Engineer: The target is a thioesterase domain-containing protein from Pararhizobium polonicum.

Its sequence is: MKVLREEGGEVEISLRSRPELTNRKGDIHGGVLASLIDLAASRATRSLGELKGVSTVTLLTNYIAPAQGDITIRATVLKAGRSTSFVDVRICNADGDLAATGSITLRIIR

The starting minibinder is: HKSKSVKVIIEFDDDDDDDVLVDEILRALAKNPDFGPEDQHRLFRALKDAVADAKARGEKRAEVNFTAQ

Predicted complex (target, then binder):
Amino acid sequence: MKVLREEGGEVEISLRSRPELTNRKGDIHGGVLASLIDLAASRATRSLGELKGVSTVTLLTNYIAPAQGDITIRATVLKAGRSTSFVDVRICNADGDLAATGSITLRIIR
Amino acid sequence: HKSKSVKVIIEFDDDDDDDVLVDEILRALAKNPDFGPEDQHRLFRALKDAVADAKARGEKRAEVNFTAQ
Repeated sequence: MKVLREEGGEVEISLRSRPELTNRKGDIHGGVLASLIDLAASRATRSLGELKGVSTVTLLTNYIAPAQGDITIRATVLKAGRSTSFVDVRICNADGDLAATGSITLRIIR
Repeated sequence: HKSKSVKVIIEFDDDDDDDVLVDEILRALAKNPDFGPEDQHRLFRALKDAVADAKARGEKRAEVNFTAQ
């Protein structure tokens, strides 16, 4: 896993697919994708400033197409209030096609 | 019906960076593919918290006893 960009409520992560992360068809497991979405949303929120932490309140995922090979995870803070952050996350395959989306609400711990 | 339970252990060095630790957590998660996506995500969060807590105590090992919902 490599973090390519992390500032101003924006995160971009590159992940190389490995056999241990996939099923027999080479599809990355949905639980792995959900975990990457949560991680990216947390890092995007933390990139706005110094925080004690964040806690995921809700995470909604849509699995749109198989995630195979190398993927890119992009998270954008849509709004960060005093105690809550709303984050949009997209996962794309190497060809740029959308594999999954995430809508995340985080509690901000200052 | 019965819930699945698993014990997961992650060992690490003091100087492992966060990206290495995330890779180890994802590897441990993938060893339990029978859990559905929501339970896998819950396990990821439990492991991440356990690793953070162990590092804060100066320990090199985190252990989670996890039960699927």

Analyst: All structures and effects on binding here are computed rather than measured, so they may be mistaken.

Engineer: The first trial changes the binder's D to E at position 19. What happens?

Analyst: It is predicted to boost binding, and this design becomes the current lead. D19, in the binder's first helix, lies against target M1 and forms a salt bridge with R43. E19 gives up that bridge, but keeps M1, reaches K2 and hydrogen-bonds to the backbone of V3. Glutamate's extra carbon probably brings the target's N-terminal segment within reach. Elsewhere, binder R45 gains a salt bridge with target D38.

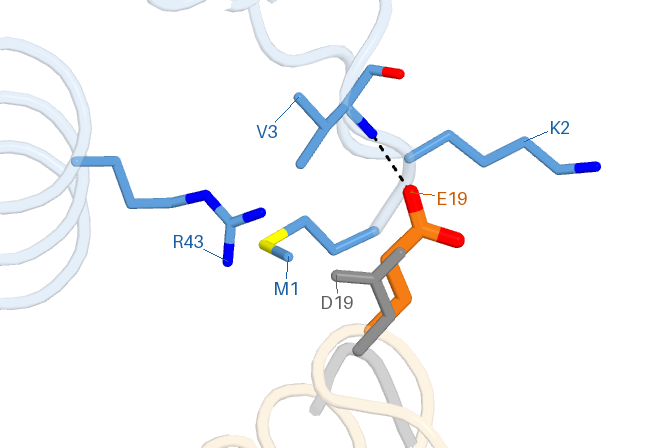
D to E at position 19 beside target M1, K2, V3 and R43, with the old side chain gray, the new one orange and the target's residues blue. These views use one predicted model apiece and draw its polar contacts as dashes; the discussion ignores those that don't recur across predictions.

Engineer: What about P to F at position 37?

Analyst: The modelled interaction gets weaker. P37, in the binder's second helix, rests against target G30. Phenylalanine keeps that contact and also reaches Y63, so more contact need not be better. A large aromatic ring may be awkward this close to the target's backbone.

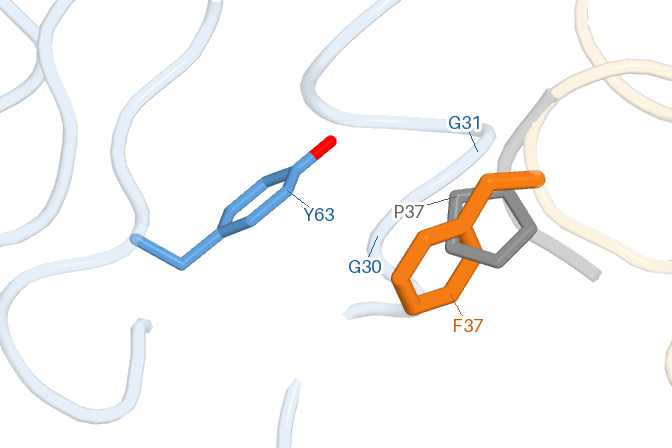
P to F at position 37, with target G30, G31 and Y63.

Engineer: And P to A at position 37?

Analyst: That is predicted to be harmless, with no real gain, so the current lead keeps proline. Alanine touches target G30 just as proline does, and binder E19 now also lies against target V3. A small side chain seems sufficient here, even without proline's ring.

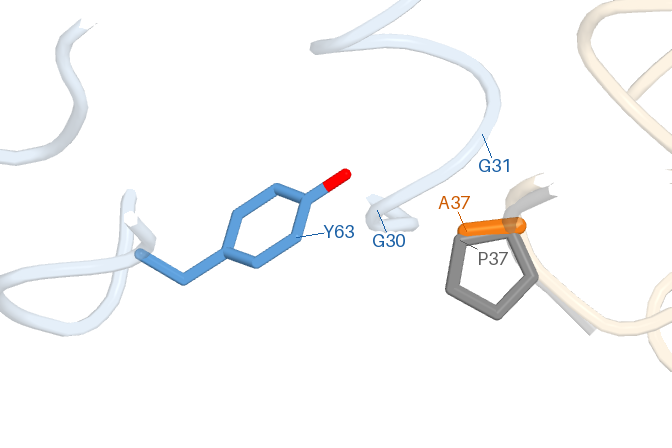
P to A at position 37, with target G30, G31 and Y63.

Engineer: The next trial pairs Q to N at position 40 with K to R at position 48.

Analyst: The pair is predicted to diminish binding and is dropped. In the binder's second helix, Q40 sits against target G31 and hydrogen-bonds to its backbone, while K48 only grazes L39. The edited binder cannot be placed reliably, so its contacts are unknown. Shortening the amide side chain could disturb the fit at G31, but this trial cannot separate the edits.

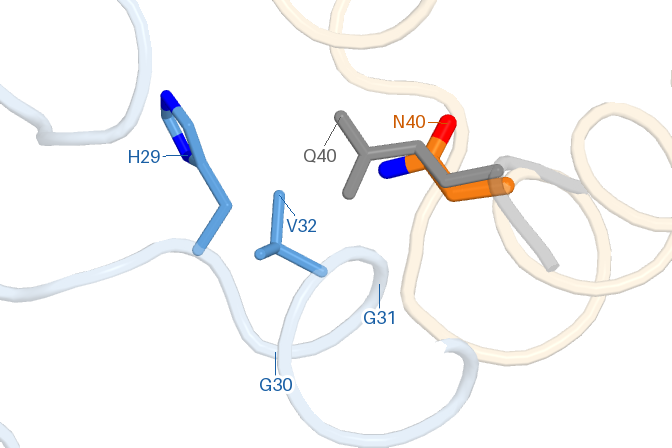
Q to N at position 40, with target H29, G30, G31 and V32.

Engineer: How do D to N at position 18 and E to A at position 19 fare together?

Analyst: Predicted binding weakens, and neither is kept. Binder D18 forms a salt bridge with target R43, which neutral asparagine merely brushes. A19 still touches target M1, but loses K2 and the hydrogen bond to V3. Removing both acids beside an arginine is a plausible cause, though their shares are unknown.

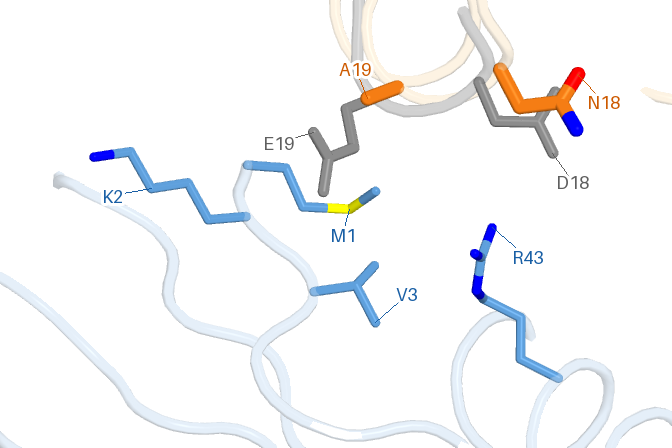
E to A at position 19 and D to N at position 18, with target M1, K2, V3 and R43.

Engineer: What about P to I at position 37 with H to Y at position 41?

Analyst: The modelled interaction is about as strong as before, so the current lead stays. I37 keeps target G30 and adds Y63. H41, in the binder's second helix, lies against target A34, S35 and D38 and hydrogen-bonds to D38. Tyrosine also makes that bond, and trades S35 for L59. Binder R45 loses its salt bridge with D38. Gains and losses may be cancelling.

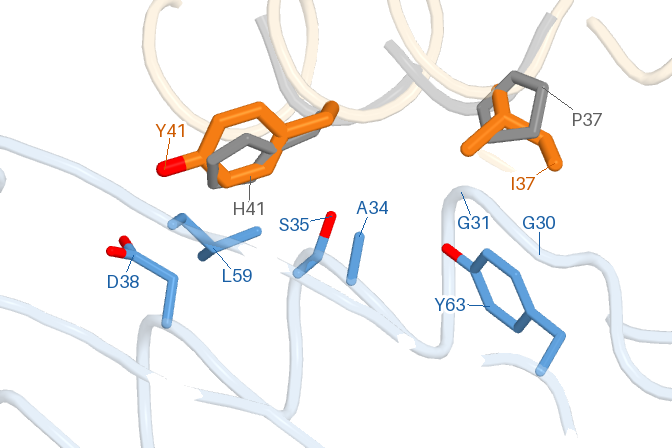
H to Y at position 41 and P to I at position 37, with target G30, A34, S35, D38, L59 and Y63.

Engineer: And R to P at position 45?

Analyst: That is predicted to be very harmful, and it is discarded. Binder R45 pairs with target D38, and with proline there is no dependable model of the complex. The previous trial loses the same salt bridge without a net cost, so the likelier problem is structural. Proline lacks a backbone NH and tends to break a helix when placed in its middle.

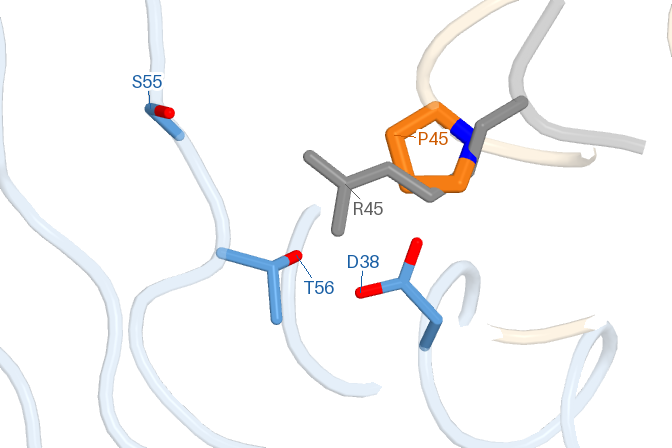
R to P at position 45, with target D38, S55 and T56.

Engineer: What does I to L at position 25 do?

Analyst: Predicted binding is essentially unchanged, and isoleucine stays. Neither side chain at this first-helix position makes lasting contact with the target, and both are similarly hydrophobic. Binder E19 picks up target V3, without evident benefit.

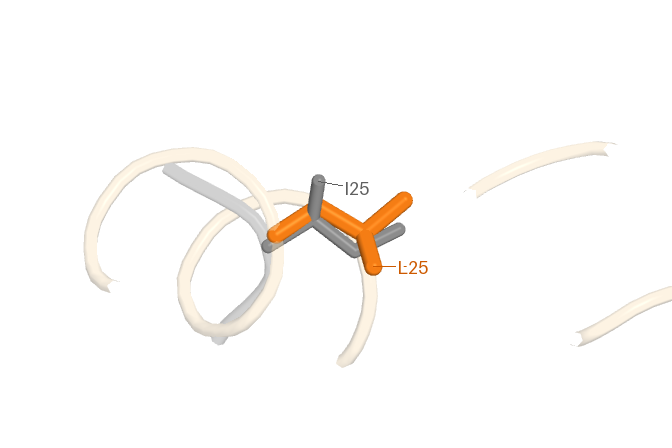
I to L at position 25, with no target residue close enough to be drawn.

Engineer: Next is E to L at position 24 with K to H at position 48.

Analyst: The modelled interaction gets stronger, and both edits enter the current lead. The contacts do not explain why. Binder position 24, in the first helix, has no consistent target contact either way, and H48 skims target L39 as lysine does. Binder E19 gains target V3, but that also happens in trials with no improvement. Neither edit can be credited alone.

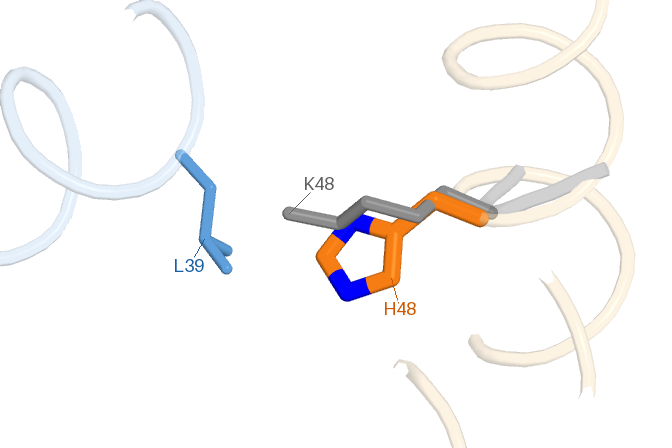
K to H at position 48, with target L39.

Engineer: What about D to E at position 18 with H to Q at position 48?

Analyst: Together they are predicted to be harmful, so the current lead stands. Binder E18 preserves the salt bridge with target R43, and Q48 is as marginal against L39 as histidine. With the same contacts on both sides, the cause remains unclear.

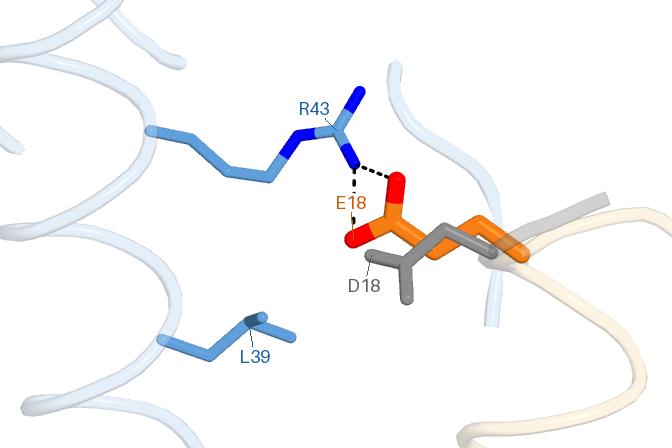
D to E at position 18, with target L39 and R43.

Engineer: How does V to I at position 22 fare?

Analyst: It is predicted to diminish binding sharply, and valine stays. V22, in the binder's first helix, nestles against the hydrophobic side chains of target M1 and L39. Isoleucine adds just one carbon, yet the binder no longer has a reliable placement. That suggests a tight fit, where size and shape matter as well as hydrophobicity.

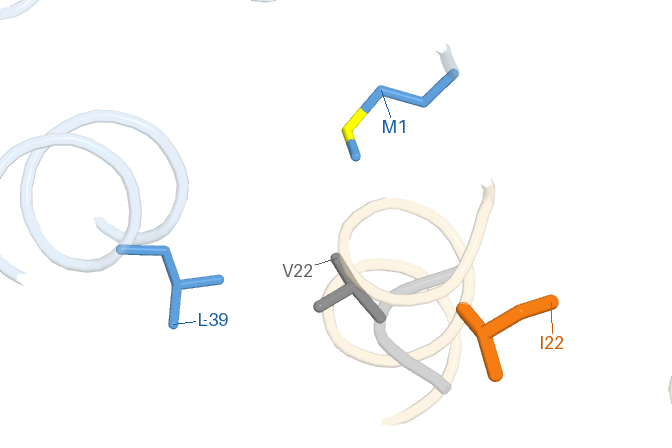
V to I at position 22, with target M1 and L39.

Engineer: And V to A at position 22 with Q to K at position 40?

Analyst: The modelled interaction gets much weaker, and both are dropped. The complex is too uncertain to show new contacts. Alanine might leave a gap beside target M1 and L39, while lysine replaces the neutral amide at target G31 with a longer, charged group. Either or both could be responsible.

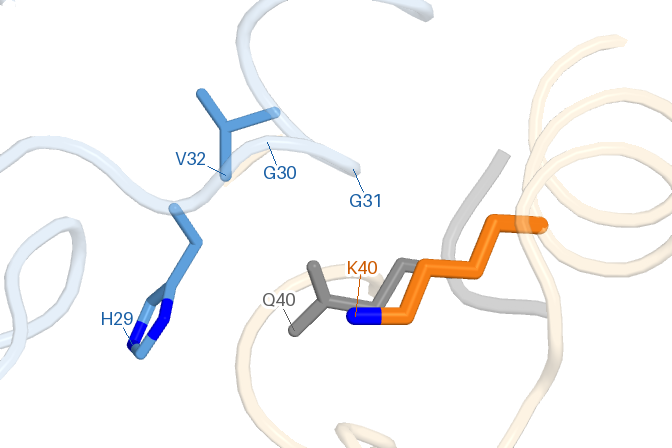
Q to K at position 40, with target H29, G30, G31 and V32.

Engineer: What about V to L at position 22 with Q to H at position 40?

Analyst: A large loss of binding is predicted, so neither is carried forward. L22 still meets target M1 and L39, and H40 touches G31 but lacks the backbone hydrogen bond. Binder D18 also loses its bridge to target R43, E19 loses M1, and P37 loses G30. Losses on both helices suggest that the whole binder sits differently, though neither edit can be singled out.

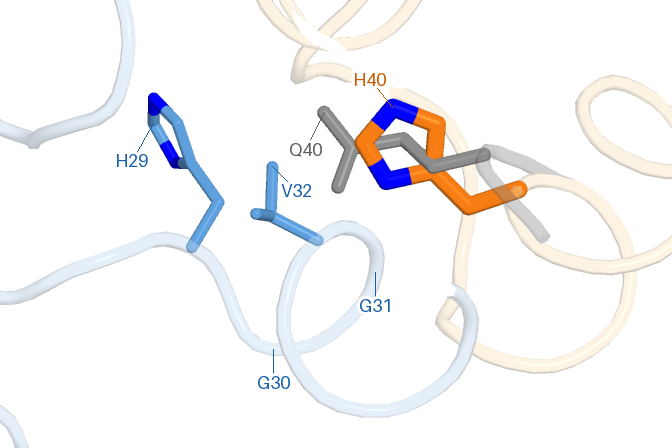
Q to H at position 40, with target H29, G30, G31 and V32.

Engineer: The next trial combines A to Y at position 30 and H to Y at position 41.

Analyst: The combination is predicted to be very harmful and is set aside. A30, in the binder's first helix, touches target E20 and L21, and tyrosine extends to H29 and V32 as well. Y41 retains histidine's contacts, including the hydrogen bond to target D38. Since Y41 is tolerated in an earlier pairing, crowding by Y30 is a reasonable suspicion, but it is not tested alone.

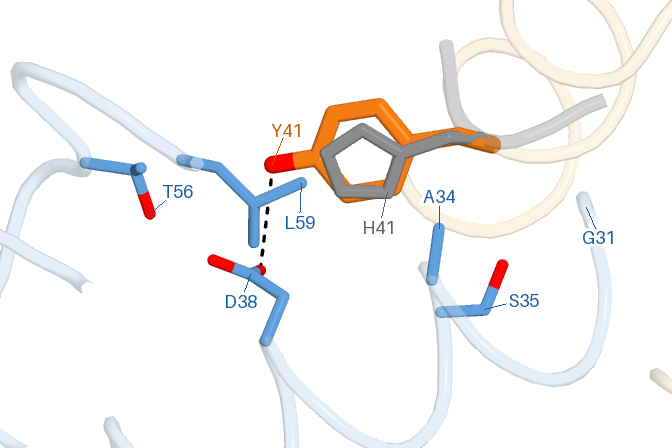
H to Y at position 41, with target A34, S35, D38, T56 and L59.

Engineer: What happens with D to L at position 23 and G to S at position 36?

Analyst: They are predicted to boost binding, and both join the current lead. D23, in the binder's first helix, touches target M1 and hydrogen-bonds to its backbone. Leucine gives up the bond and lies against M1 and R18. Binder position 36, in a loop, has no lasting target contact before or after.

The neighbours change too. Binder L26 now meets target V32 and L36, while E19 takes over the R43 salt bridge from D18, losing K2 and its hydrogen bond to V3. Broader hydrophobic contact may explain the gain, but the two edits are not separated.

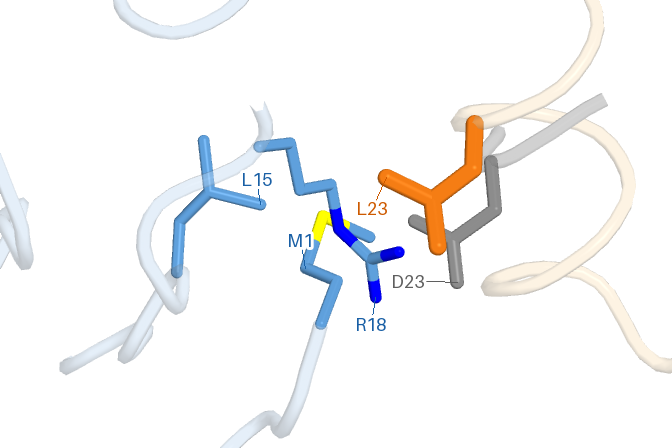
D to L at position 23, with target M1, L15 and R18.

Engineer: And Q to N at position 40 by itself?

Analyst: The modelled interaction gets far weaker, so glutamine stays. N40 still touches target G31 and hydrogen-bonds to its backbone. However, binder P37 loses target G30, H41 trades A34 for T56, and E19 swaps its R43 bridge for K2 and the V3 backbone bond. The shorter side chain may keep its bond only by pulling the binder into a poorer position.

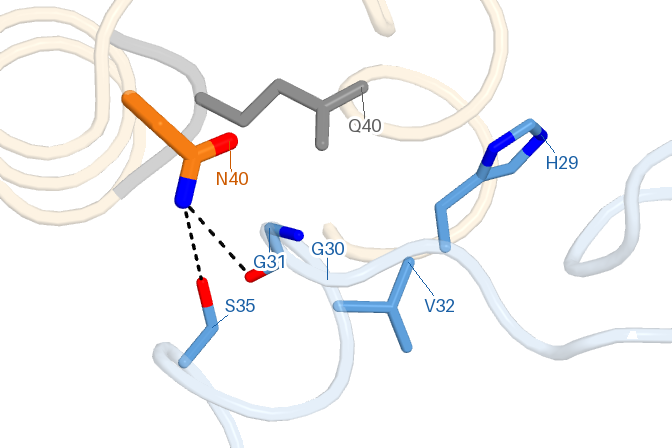
Q to N at position 40, with target H29, G30, G31, V32 and S35.

Engineer: What about L to I at position 29?

Analyst: This edit is predicted to be helpful and enters the current lead. L29, in the binder's first helix, only grazes target G31, V32 and S35 at this stage. Isoleucine settles against V32. It branches closer to the backbone, which probably suits that hydrophobic neighbour better without adding bulk.

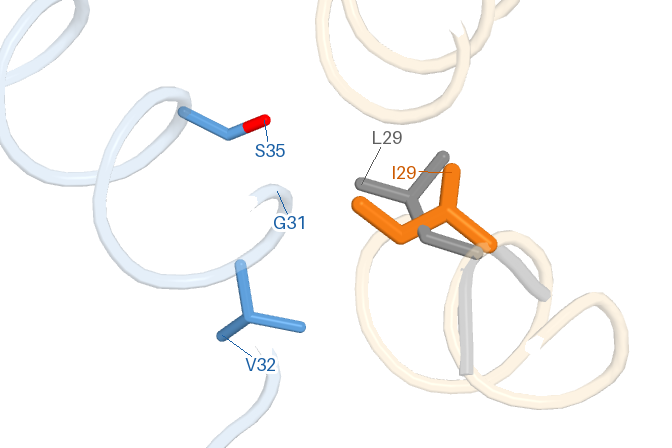
L to I at position 29, with target G31, V32 and S35.

Engineer: Which design is best overall?

Analyst: That one, with a confidently modelled interface and far stronger predicted binding than the start. It carries E19, L23, L24, I29, S36 and H48.

Its sequence is: HKSKSVKVIIEFDDDDDDEVLVLLILRAIAKNPDFSPEDQHRLFRALHDAVADAKARGEKRAEVNFTAQ

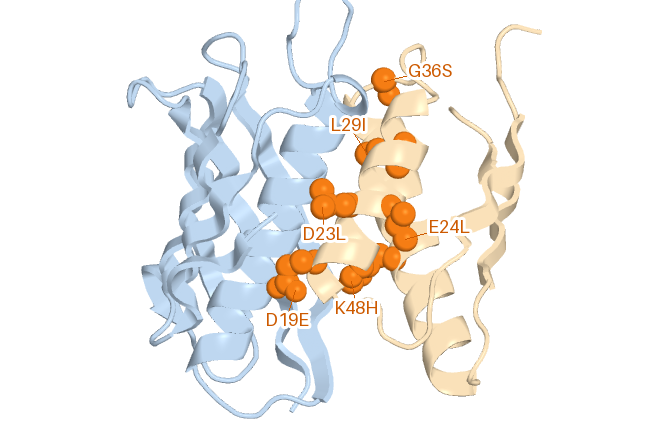
The whole final complex, with the target pale blue, the binder pale orange and the side chains that differ from the start as orange spheres.

Engineer: So what does this target want from a binder?

Analyst: The predictions favor two helices with closely fitted side chains. On the first, they favor valine at 22 against target M1 and L39, and isoleucine at 29 against V32. The best design extends this hydrophobic surface with L23 against target M1 and R18, L26 against V32 and L36, and a small A30 against L21. Charges complement it, with binder E19 pairing with target R43 and binder R27 with target E20.

On the second helix, they favor proline or alanine at 37 beside target G30, and glutamine at 40 to reach the backbone of G31. Histidine at 41 supplies a hydrogen bond to target D38, and binder F44 rests against target S35.

The predictions argue against isoleucine at 22, phenylalanine at 37, asparagine at 40 and a helix-breaking proline at 45. With less certainty, since these edits come in pairs, they also disfavor other replacements at 22 and 40, a bulky ring at 30, and removing the acids at 18 and 19.